# A nanobody against the mannitol-specific phosphotransferase enzyme IIA component

Target sequence: MSKVLNENNIFLGLDSVSKEEAITLAGRKLVENGYVKEEYIPAMLEREKVMTTYMGMGVAIPHGVNEAKKEILSSGIVILQFPNGIDFDGEKAYLLIGIAGVGDEHLEILSNIAVVLDDDLTERLKNSNDKQAFMEAFAN

Starting nanobody, numbered sequentially along the chain: EVKLVESGGGLVQPGGSLRLSCAASGSLFLFQVVGWYRQTPGKQRDLVADILSSGKANYGDSVKGRFTISRDNTKNTVYLQMNSLKPEDTAVYYCYGLSWLLKEYWGQGTQVTVSS

Here is the predicted structure of the unmutated complex.
Amino acid sequence: MSKVLNENNIFLGLDSVSKEEAITLAGRKLVENGYVKEEYIPAMLEREKVMTTYMGMGVAIPHGVNEAKKEILSSGIVILQFPNGIDFDGEKAYLLIGIAGVGDEHLEILSNIAVVLDDDLTERLKNSNDKQAFMEAFAN
Amino acid sequence: EVKLVESGGGLVQPGGSLRLSCAASGSLFLFQVVGWYRQTPGKQRDLVADILSSGKANYGDSVKGRFTISRDNTKNTVYLQMNSLKPEDTAVYYCYGLSWLLKEYWGQGTQVTVSS
Repeated sequence: MSKVLNENNIFLGLDSVSKEEAITLAGRKLVENGYVKEEYIPAMLEREKVMTTYMGMGVAIPHGVNEAKKEILSSGIVILQFPNGIDFDGEKAYLLIGIAGVGDEHLEILSNIAVVLDDDLTERLKNSNDKQAFMEAFAN
Repeated sequence: EVKLVESGGGLVQPGGSLRLSCAASGSLFLFQVVGWYRQTPGKQRDLVADILSSGKANYGDSVKGRFTISRDNTKNTVYLQMNSLKPEDTAVYYCYGLSWLLKEYWGQGTQVTVSS
């Protein structure tokens, strides 16, 4: 996981909301951190409609459709923790990892996330109130 | 560059079984969907089975109940167990992957022939 993860990218203890509201919130955090323009938010909702971005293991990876790459300012992620879960069409996502990737960095970010994830990690992180645990889990 | 490599094809008698393997050169979690398509000469590739990163599997109508798709994330390999094979299952079987960026990846194909 790259140098783009710090305490400003991690949002803990969020109340459960609809899938669409959770994706919108992830997009808003990407905007606030300077990774994307606001136009990326509806592109993230559109991407979920094409095919869910729930990846399993209690994790979703919301990102925008490819046509919205021009709205990406720099590569980065945000992590939103919902201890009670967000319903992704019958599956619960406890972590939403919003992703913005410039060029080939998008696939690199996905690869780094994939290497560290398992059910045990998600169980620990969904109940954690310590941002350092998240930074250690997704570090380098 | 991630590659998909099939193995396990061959000749089998009707009613027999065969197991296909598809090895990915990287993590299977780079793919939102992995699975199998098959093609007979002069026809389009048809979905046989696929499996999402979440583990949810889908099957074509003609193979439902006879074929089972599975994935081993530690070996980065997708399997197709084919039971009760029929001559109509004869085809080239292609491993298929759809990345999270919706880019399609295809293996080179492996021939399955069901004949007495």

Every structure and binding change we discuss is computed from predicted interfaces, and none is measured.

## Around target Met55, Asn66 and Arg47

We begin with Ser53Pro/Leu101Lys, which likely makes the binder looser than the starting sequence, our working design. Lys101 keeps leucine's contacts and adds a hydrogen bond to target Asn66. In CDR2, however, Ser53 was hydrogen-bonded to the backbone of target Met55, and proline, which has no donor, only grazes that residue. Losing this bond may outweigh what lysine adds.

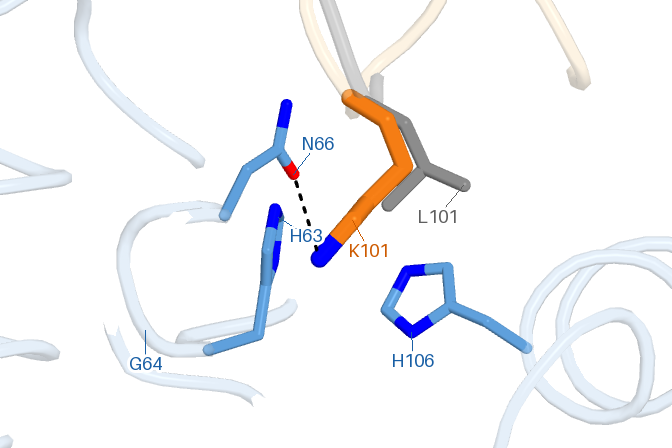
Leu101Lys near target His63, Asn66 and His106, with the old side chain gray, the new one orange and target residues blue. Dashes in these pictures mark polar contacts in a single prediction; a bond that most other predictions lack is treated as absent in the text.

For Gln32Ile/Leu102Trp, the predicted outcome is a large loss, with no reliable placement of the binder. In CDR1, Gln32 was hydrogen-bonded to target Arg47 and the Thr52 backbone, which isoleucine's side chain cannot do. In CDR3, Leu102 lay against the same arginine, where tryptophan may be too bulky. Either edit could be responsible.

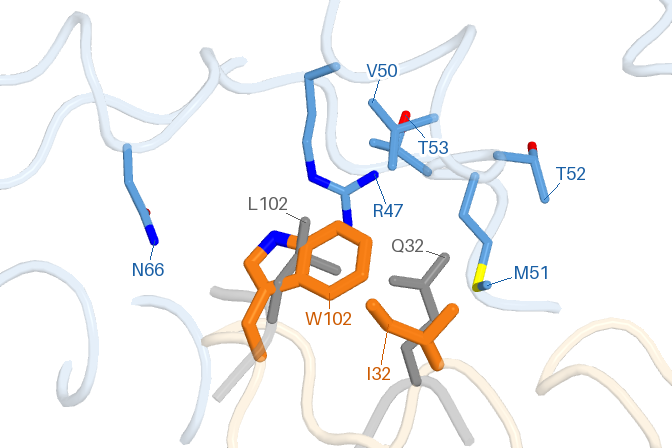
Gln32Ile/Leu102Trp near target Arg47, Met51 and Thr52.

Following Trp100Ser/Leu101Tyr, the binder is expected to hold far less tightly, and again its position is uncertain. Trp100 in CDR3 rested against target Thr53, Tyr54, Met55, Ile61 and Leu110, while its backbone bonded to Arg47 and His63. Serine is too small to cover that largely hydrophobic surface, a plausible explanation, though position 101 changes too.

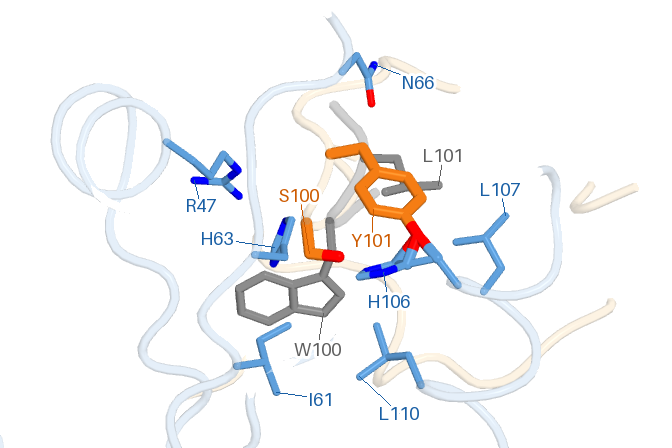
Trp100Ser/Leu101Tyr near target Arg47, Ile61, His63 and Leu110.

## CDR2 and the target's Tyr54 loop

Ser54Tyr/Leu102Tyr likely gives a tighter binder than the working design. Binder Ser54 only brushed the target's loop, whereas tyrosine spreads over target Thr52, Tyr54 and Glu91. Binder Tyr102 keeps the contact with target Arg47, adds a hydrogen bond to it and reaches Val50. Both rings cover more surface, which may offset Gln32 losing its bond to target Thr52. We carry both edits forward.

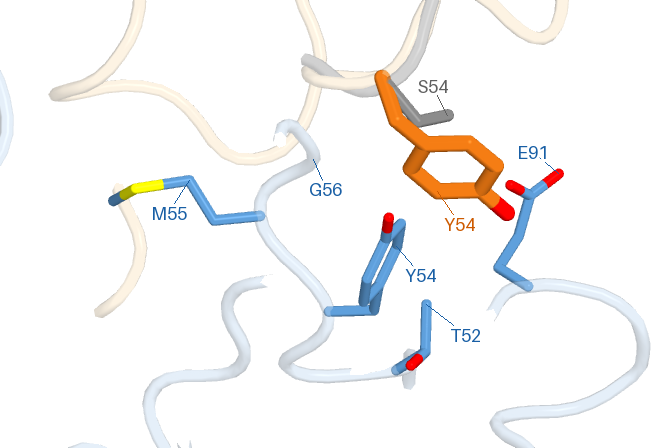
Ser54Tyr beside target Thr52, Tyr54 and Glu91.

With Ser53Gly/Tyr54Phe, the computed result is a large loss against this new working design. Phenylalanine still meets target Tyr54 and Glu91, but glycine gives up the hydrogen bond to the Met55 backbone and makes no lasting contact. Serine's hydroxyl again looks useful, although tyrosine's disappears at the same time.

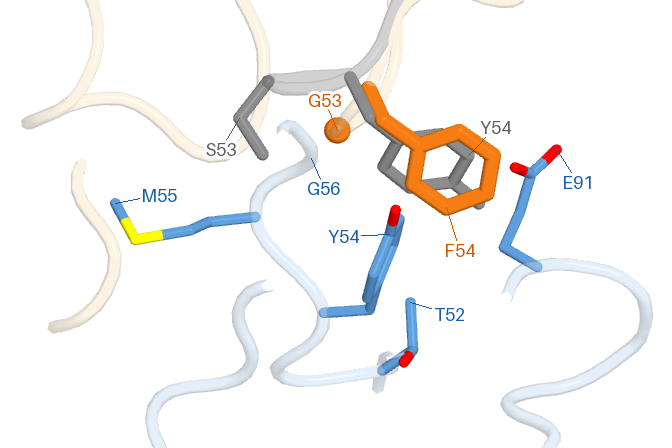
Ser53Gly/Tyr54Phe beside target Tyr54, Met55, Gly56 and Glu91.

## The helical surface around target Leu110

After Leu30Ile, we expect the binder to hold less tightly than the working design. Both isomers touch target Ser111 from CDR1, so the local contacts explain little. Elsewhere, binder Tyr102 loses its hydrogen bond to target Arg47. Branching closer to the backbone may shift how the binder sits.

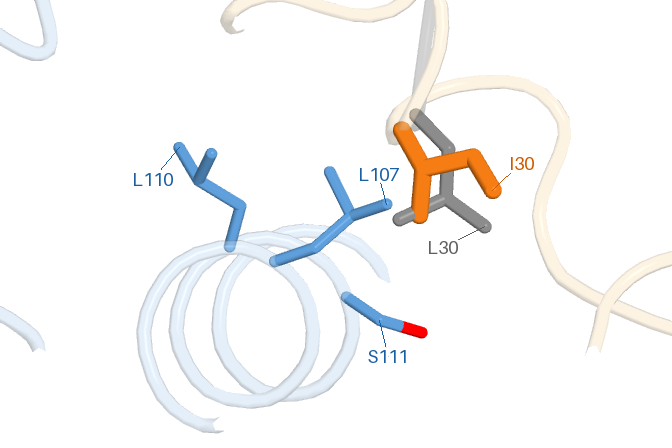
Leu30Ile near target Leu107, Leu110 and Ser111.

Leu101Tyr, on its own, likely tightens binding. Leucine touched target His106 and Leu107, while tyrosine lies against His63, His106 and Leu110 and keeps the backbone hydrogen bond to Asn66. A broad aromatic ring seems well suited to these histidines and the neighboring leucine. The edit joins the working design, and it suggests that Trp100Ser was the trouble in their earlier pairing.

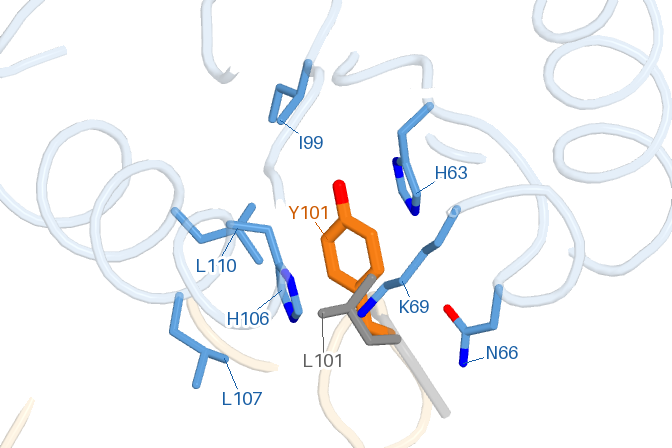
Leu101Tyr among target His63, Asn66, His106 and Leu110.

For Ser27Pro, the predicted outcome against the working design is a wash. Proline keeps serine's contact with target Ala114 and also reaches Val115. An extra contact at this edge of CDR1 apparently buys little, and we keep serine.

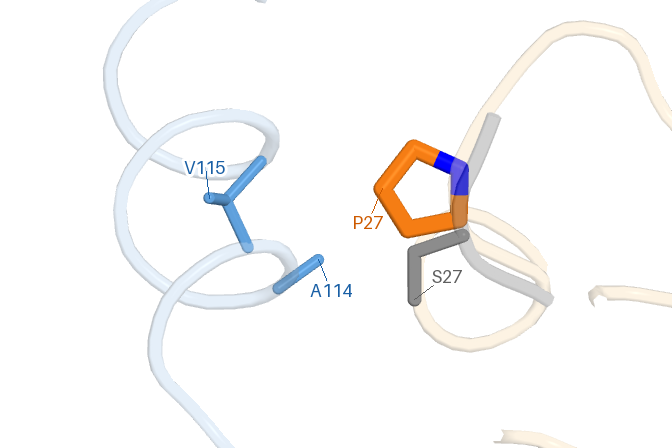
Ser27Pro beside target Ala114 and Val115.

Following Trp100Phe/Tyr101His, the binder is predicted to hold far less tightly. Phe100 retains tryptophan's partners and backbone bonds, though a smaller ring may fill the space less well. His101 touches target His106 and Leu107 but loses His63, Leu110 and the bond to Asn66. Binder Leu30 also leaves target Ser111. The visible damage centers on position 101, but we cannot separate the edits.

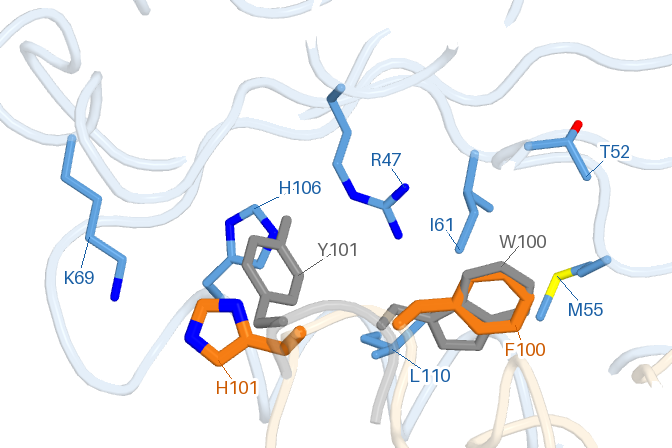
Trp100Phe/Tyr101His near target Met55, Ile61, His106 and Leu110.

Tyr54Ser/Tyr101Leu, which restores two starting residues, likely loosens binding relative to the working design. Binder Ser54 still touches target Tyr54 but no longer reaches Glu91. Leu101 keeps the bond to target Asn66, yet trades His63 for Leu107. This fits our reading that the larger rings cover these surfaces better.

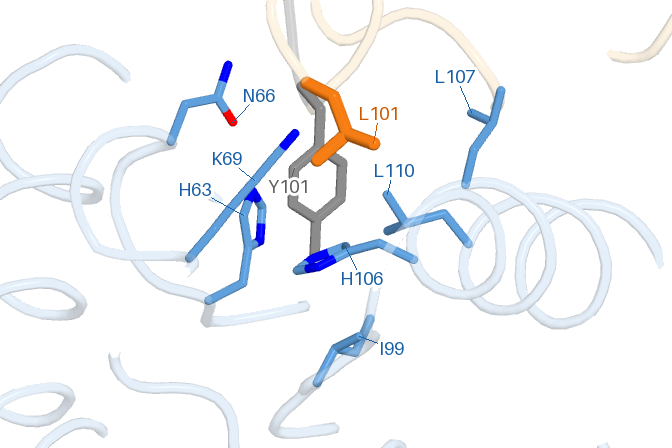
Tyr101Leu among target His63, Asn66, His106 and Leu107.

The modelled outcome for Leu30Pro is a large loss. In the working design, Leu30 now lies along target Leu110, Ser111 and Ala114, while proline holds none of them steadily. Its ring shortens the reach and constrains the backbone. Together with the isoleucine result, this suggests that leucine's shape matters beyond simple hydrophobicity.

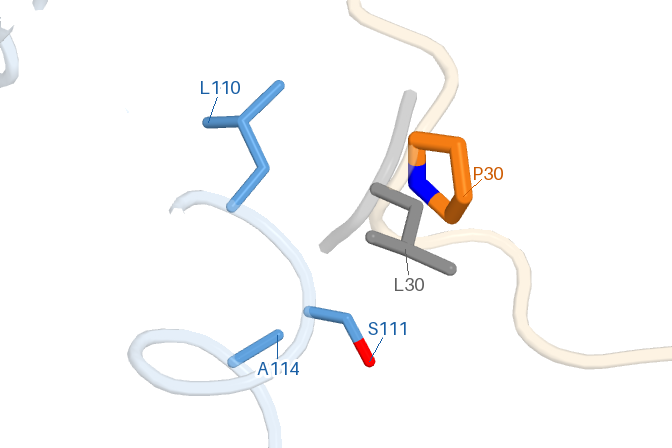
Leu30Pro near target Leu110, Ser111 and Ala114.

## Along the target from Arg47 to Met57

With Tyr54Leu/Tyr102Phe, we expect weaker binding than with the working design. Binder Leu54 keeps target Tyr54 but loses Glu91, while Phe102 stays against Arg47 and adds Val50 and Met51. Elsewhere, binder Phe29 and Ser53 lose their contact and hydrogen bond, respectively, with target Met55. The looser hold on this loop may outweigh phenylalanine's new contacts.

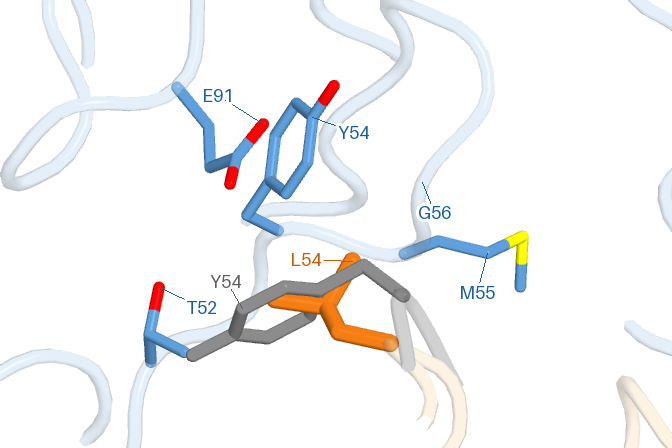
Tyr54Leu beside target Tyr54, Met55 and Glu91.

Ser27Arg/Phe29Ser likely makes the binder much looser. Arg27 leaves target Ala114, hydrogen-bonds to Ser111 and touches Val115. But Phe29 in CDR1 covered a hydrophobic patch formed by target Met55, Met57 and Ala114, and serine only skims Ser111 and Ala114. A new polar contact probably cannot make up for uncovering the methionines.

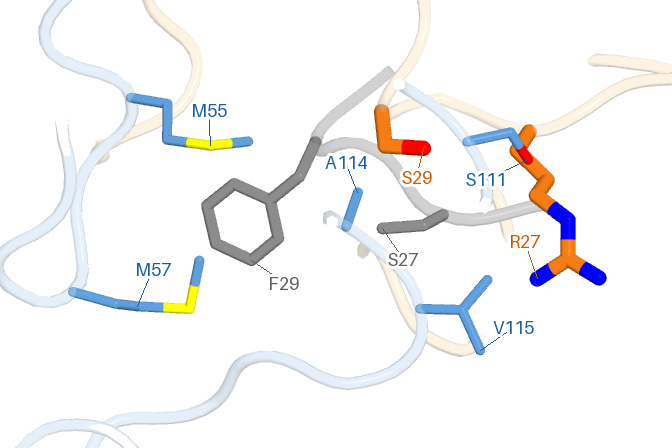
Ser27Arg/Phe29Ser near target Met55, Met57, Ser111 and Ala114.

For Phe29Leu/Gln32Asn, the predicted outcome is a gain over the working design. Leucine gives up target Met55 but, unlike serine, keeps hydrophobic contact with Met57 and Ala114. Asparagine preserves glutamine's bond to target Arg47 and contact with Met51, and recovers the bond to the Thr52 backbone. Binder Leu52 now meets target Met51, and Tyr101 reaches Lys69. The smaller side chains may let the loops settle better, and we carry both forward without crediting either alone.

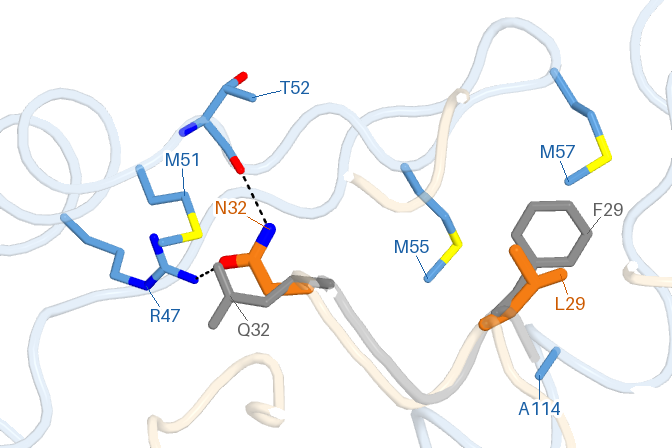
Phe29Leu/Gln32Asn near target Arg47, Thr52, Met57 and Ala114.

Following Ser53Gly/Tyr54Trp, the binder is expected to hold less tightly than this updated working design. Tryptophan keeps target Tyr54 and Glu91 and extends to Met55 and Gly56, but glycine again forfeits the bond to the Met55 backbone. Every design that replaces Ser53 fares worse in the predictions, which suggests this bond matters, though serine is never changed alone.

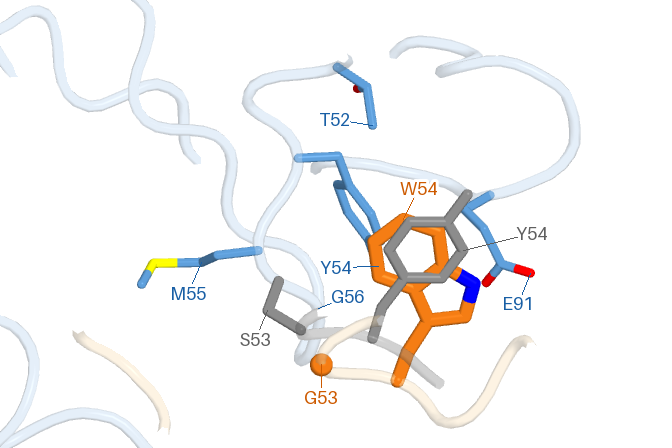
Ser53Gly/Tyr54Trp beside target Tyr54, Met55, Gly56 and Glu91.

## CDR3 at target Arg47 and Ile61

Leu98Asn/Trp100Thr likely leaves the binder far looser, and no convincing arrangement of the complex emerges. Leu98 had only a glancing contact with target Met51, whereas Trp100 spanned Thr53, Met55, Ile61 and Leu110. Threonine cannot replace that broad ring, so position 100 is the stronger suspect.

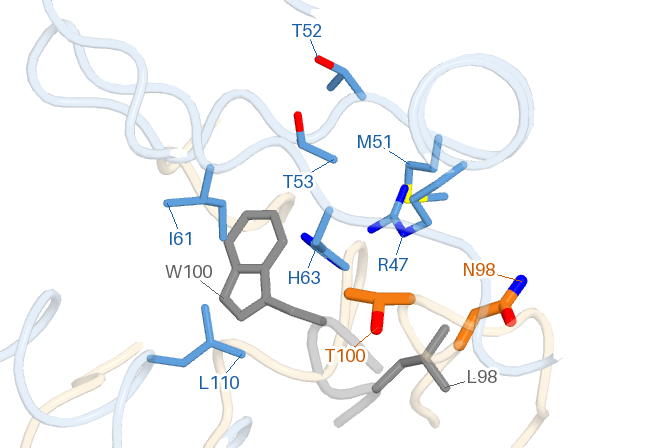
Leu98Asn/Trp100Thr near target Met51, Thr53, Ile61 and Leu110.

The computed outcome for Trp100Lys/Tyr102Lys is a large loss, with the binder's placement uncertain. Lys100 would bring a charge into tryptophan's largely hydrophobic site. Lys102 would replace a ring lying against target Arg47 and Val50, putting like charges close together. Both seem poor chemical matches.

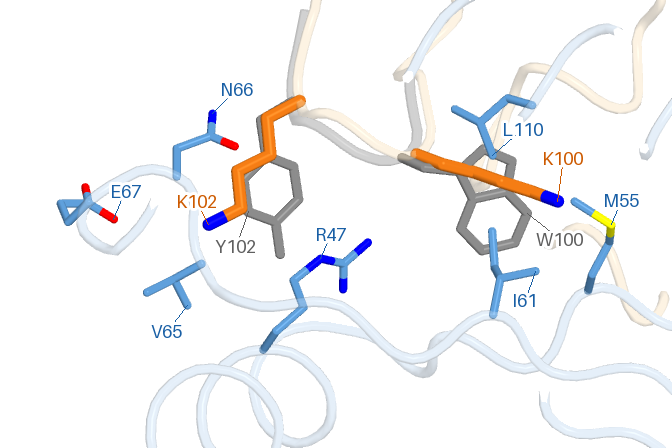
Trp100Lys/Tyr102Lys, laid onto the earlier design's pose, near target Arg47, Met55, Ile61 and Leu110.

## What this target asks of a binder

Our best design carries Phe29Leu/Gln32Asn/Ser54Tyr/Leu101Tyr/Leu102Tyr. It is predicted to bind far more tightly than the starting nanobody, with a confidently modelled interface.

Its sequence is: EVKLVESGGGLVQPGGSLRLSCAASGSLLLFNVVGWYRQTPGKQRDLVADILSYGKANYGDSVKGRFTISRDNTKNTVYLQMNSLKPEDTAVYYCYGLSWYYKEYWGQGTQVTVSS

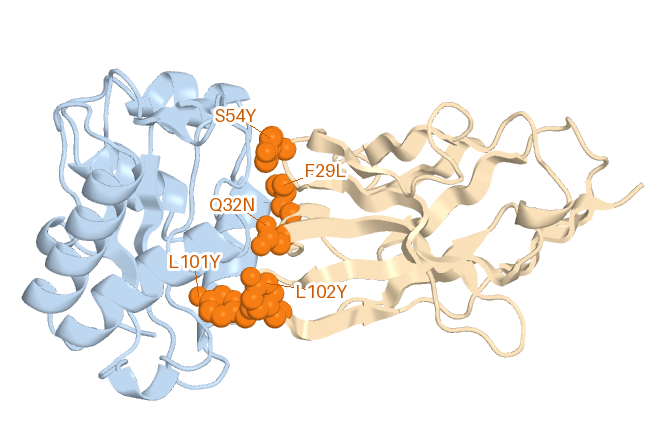
The whole final complex, with the target pale blue, the binder pale orange and side chains that differ from the start as orange spheres.

In CDR3, the predictions favor large aromatic side chains. Trp100 covers the surface around target Met55, Ile61 and Leu110 and bonds through its backbone to Arg47 and His63. Tyr101, the only gain isolated by a single edit, lies against target His63 and His106, while Tyr102 meets Arg47 and Val50.

In CDR2, they favor Ser53 for its hydrogen bond to the target's Met55 backbone, and a tyrosine at 54 that reaches target Tyr54 and Glu91. In CDR1, they favor a hydrophobic residue at 29 against target Met57 and Ala114, leucine at 30 beside Leu110, and an amide at 32 bonding to Arg47 and Thr52. Position 27 tolerates proline without benefit.

The predictions argue against isoleucine or proline at binder position 30. With the caution that these edits come in pairs, they also argue against shrinking or charging position 100, stripping the hydroxyl from 53, and putting a small polar residue at 29 or a nonpolar one at 32.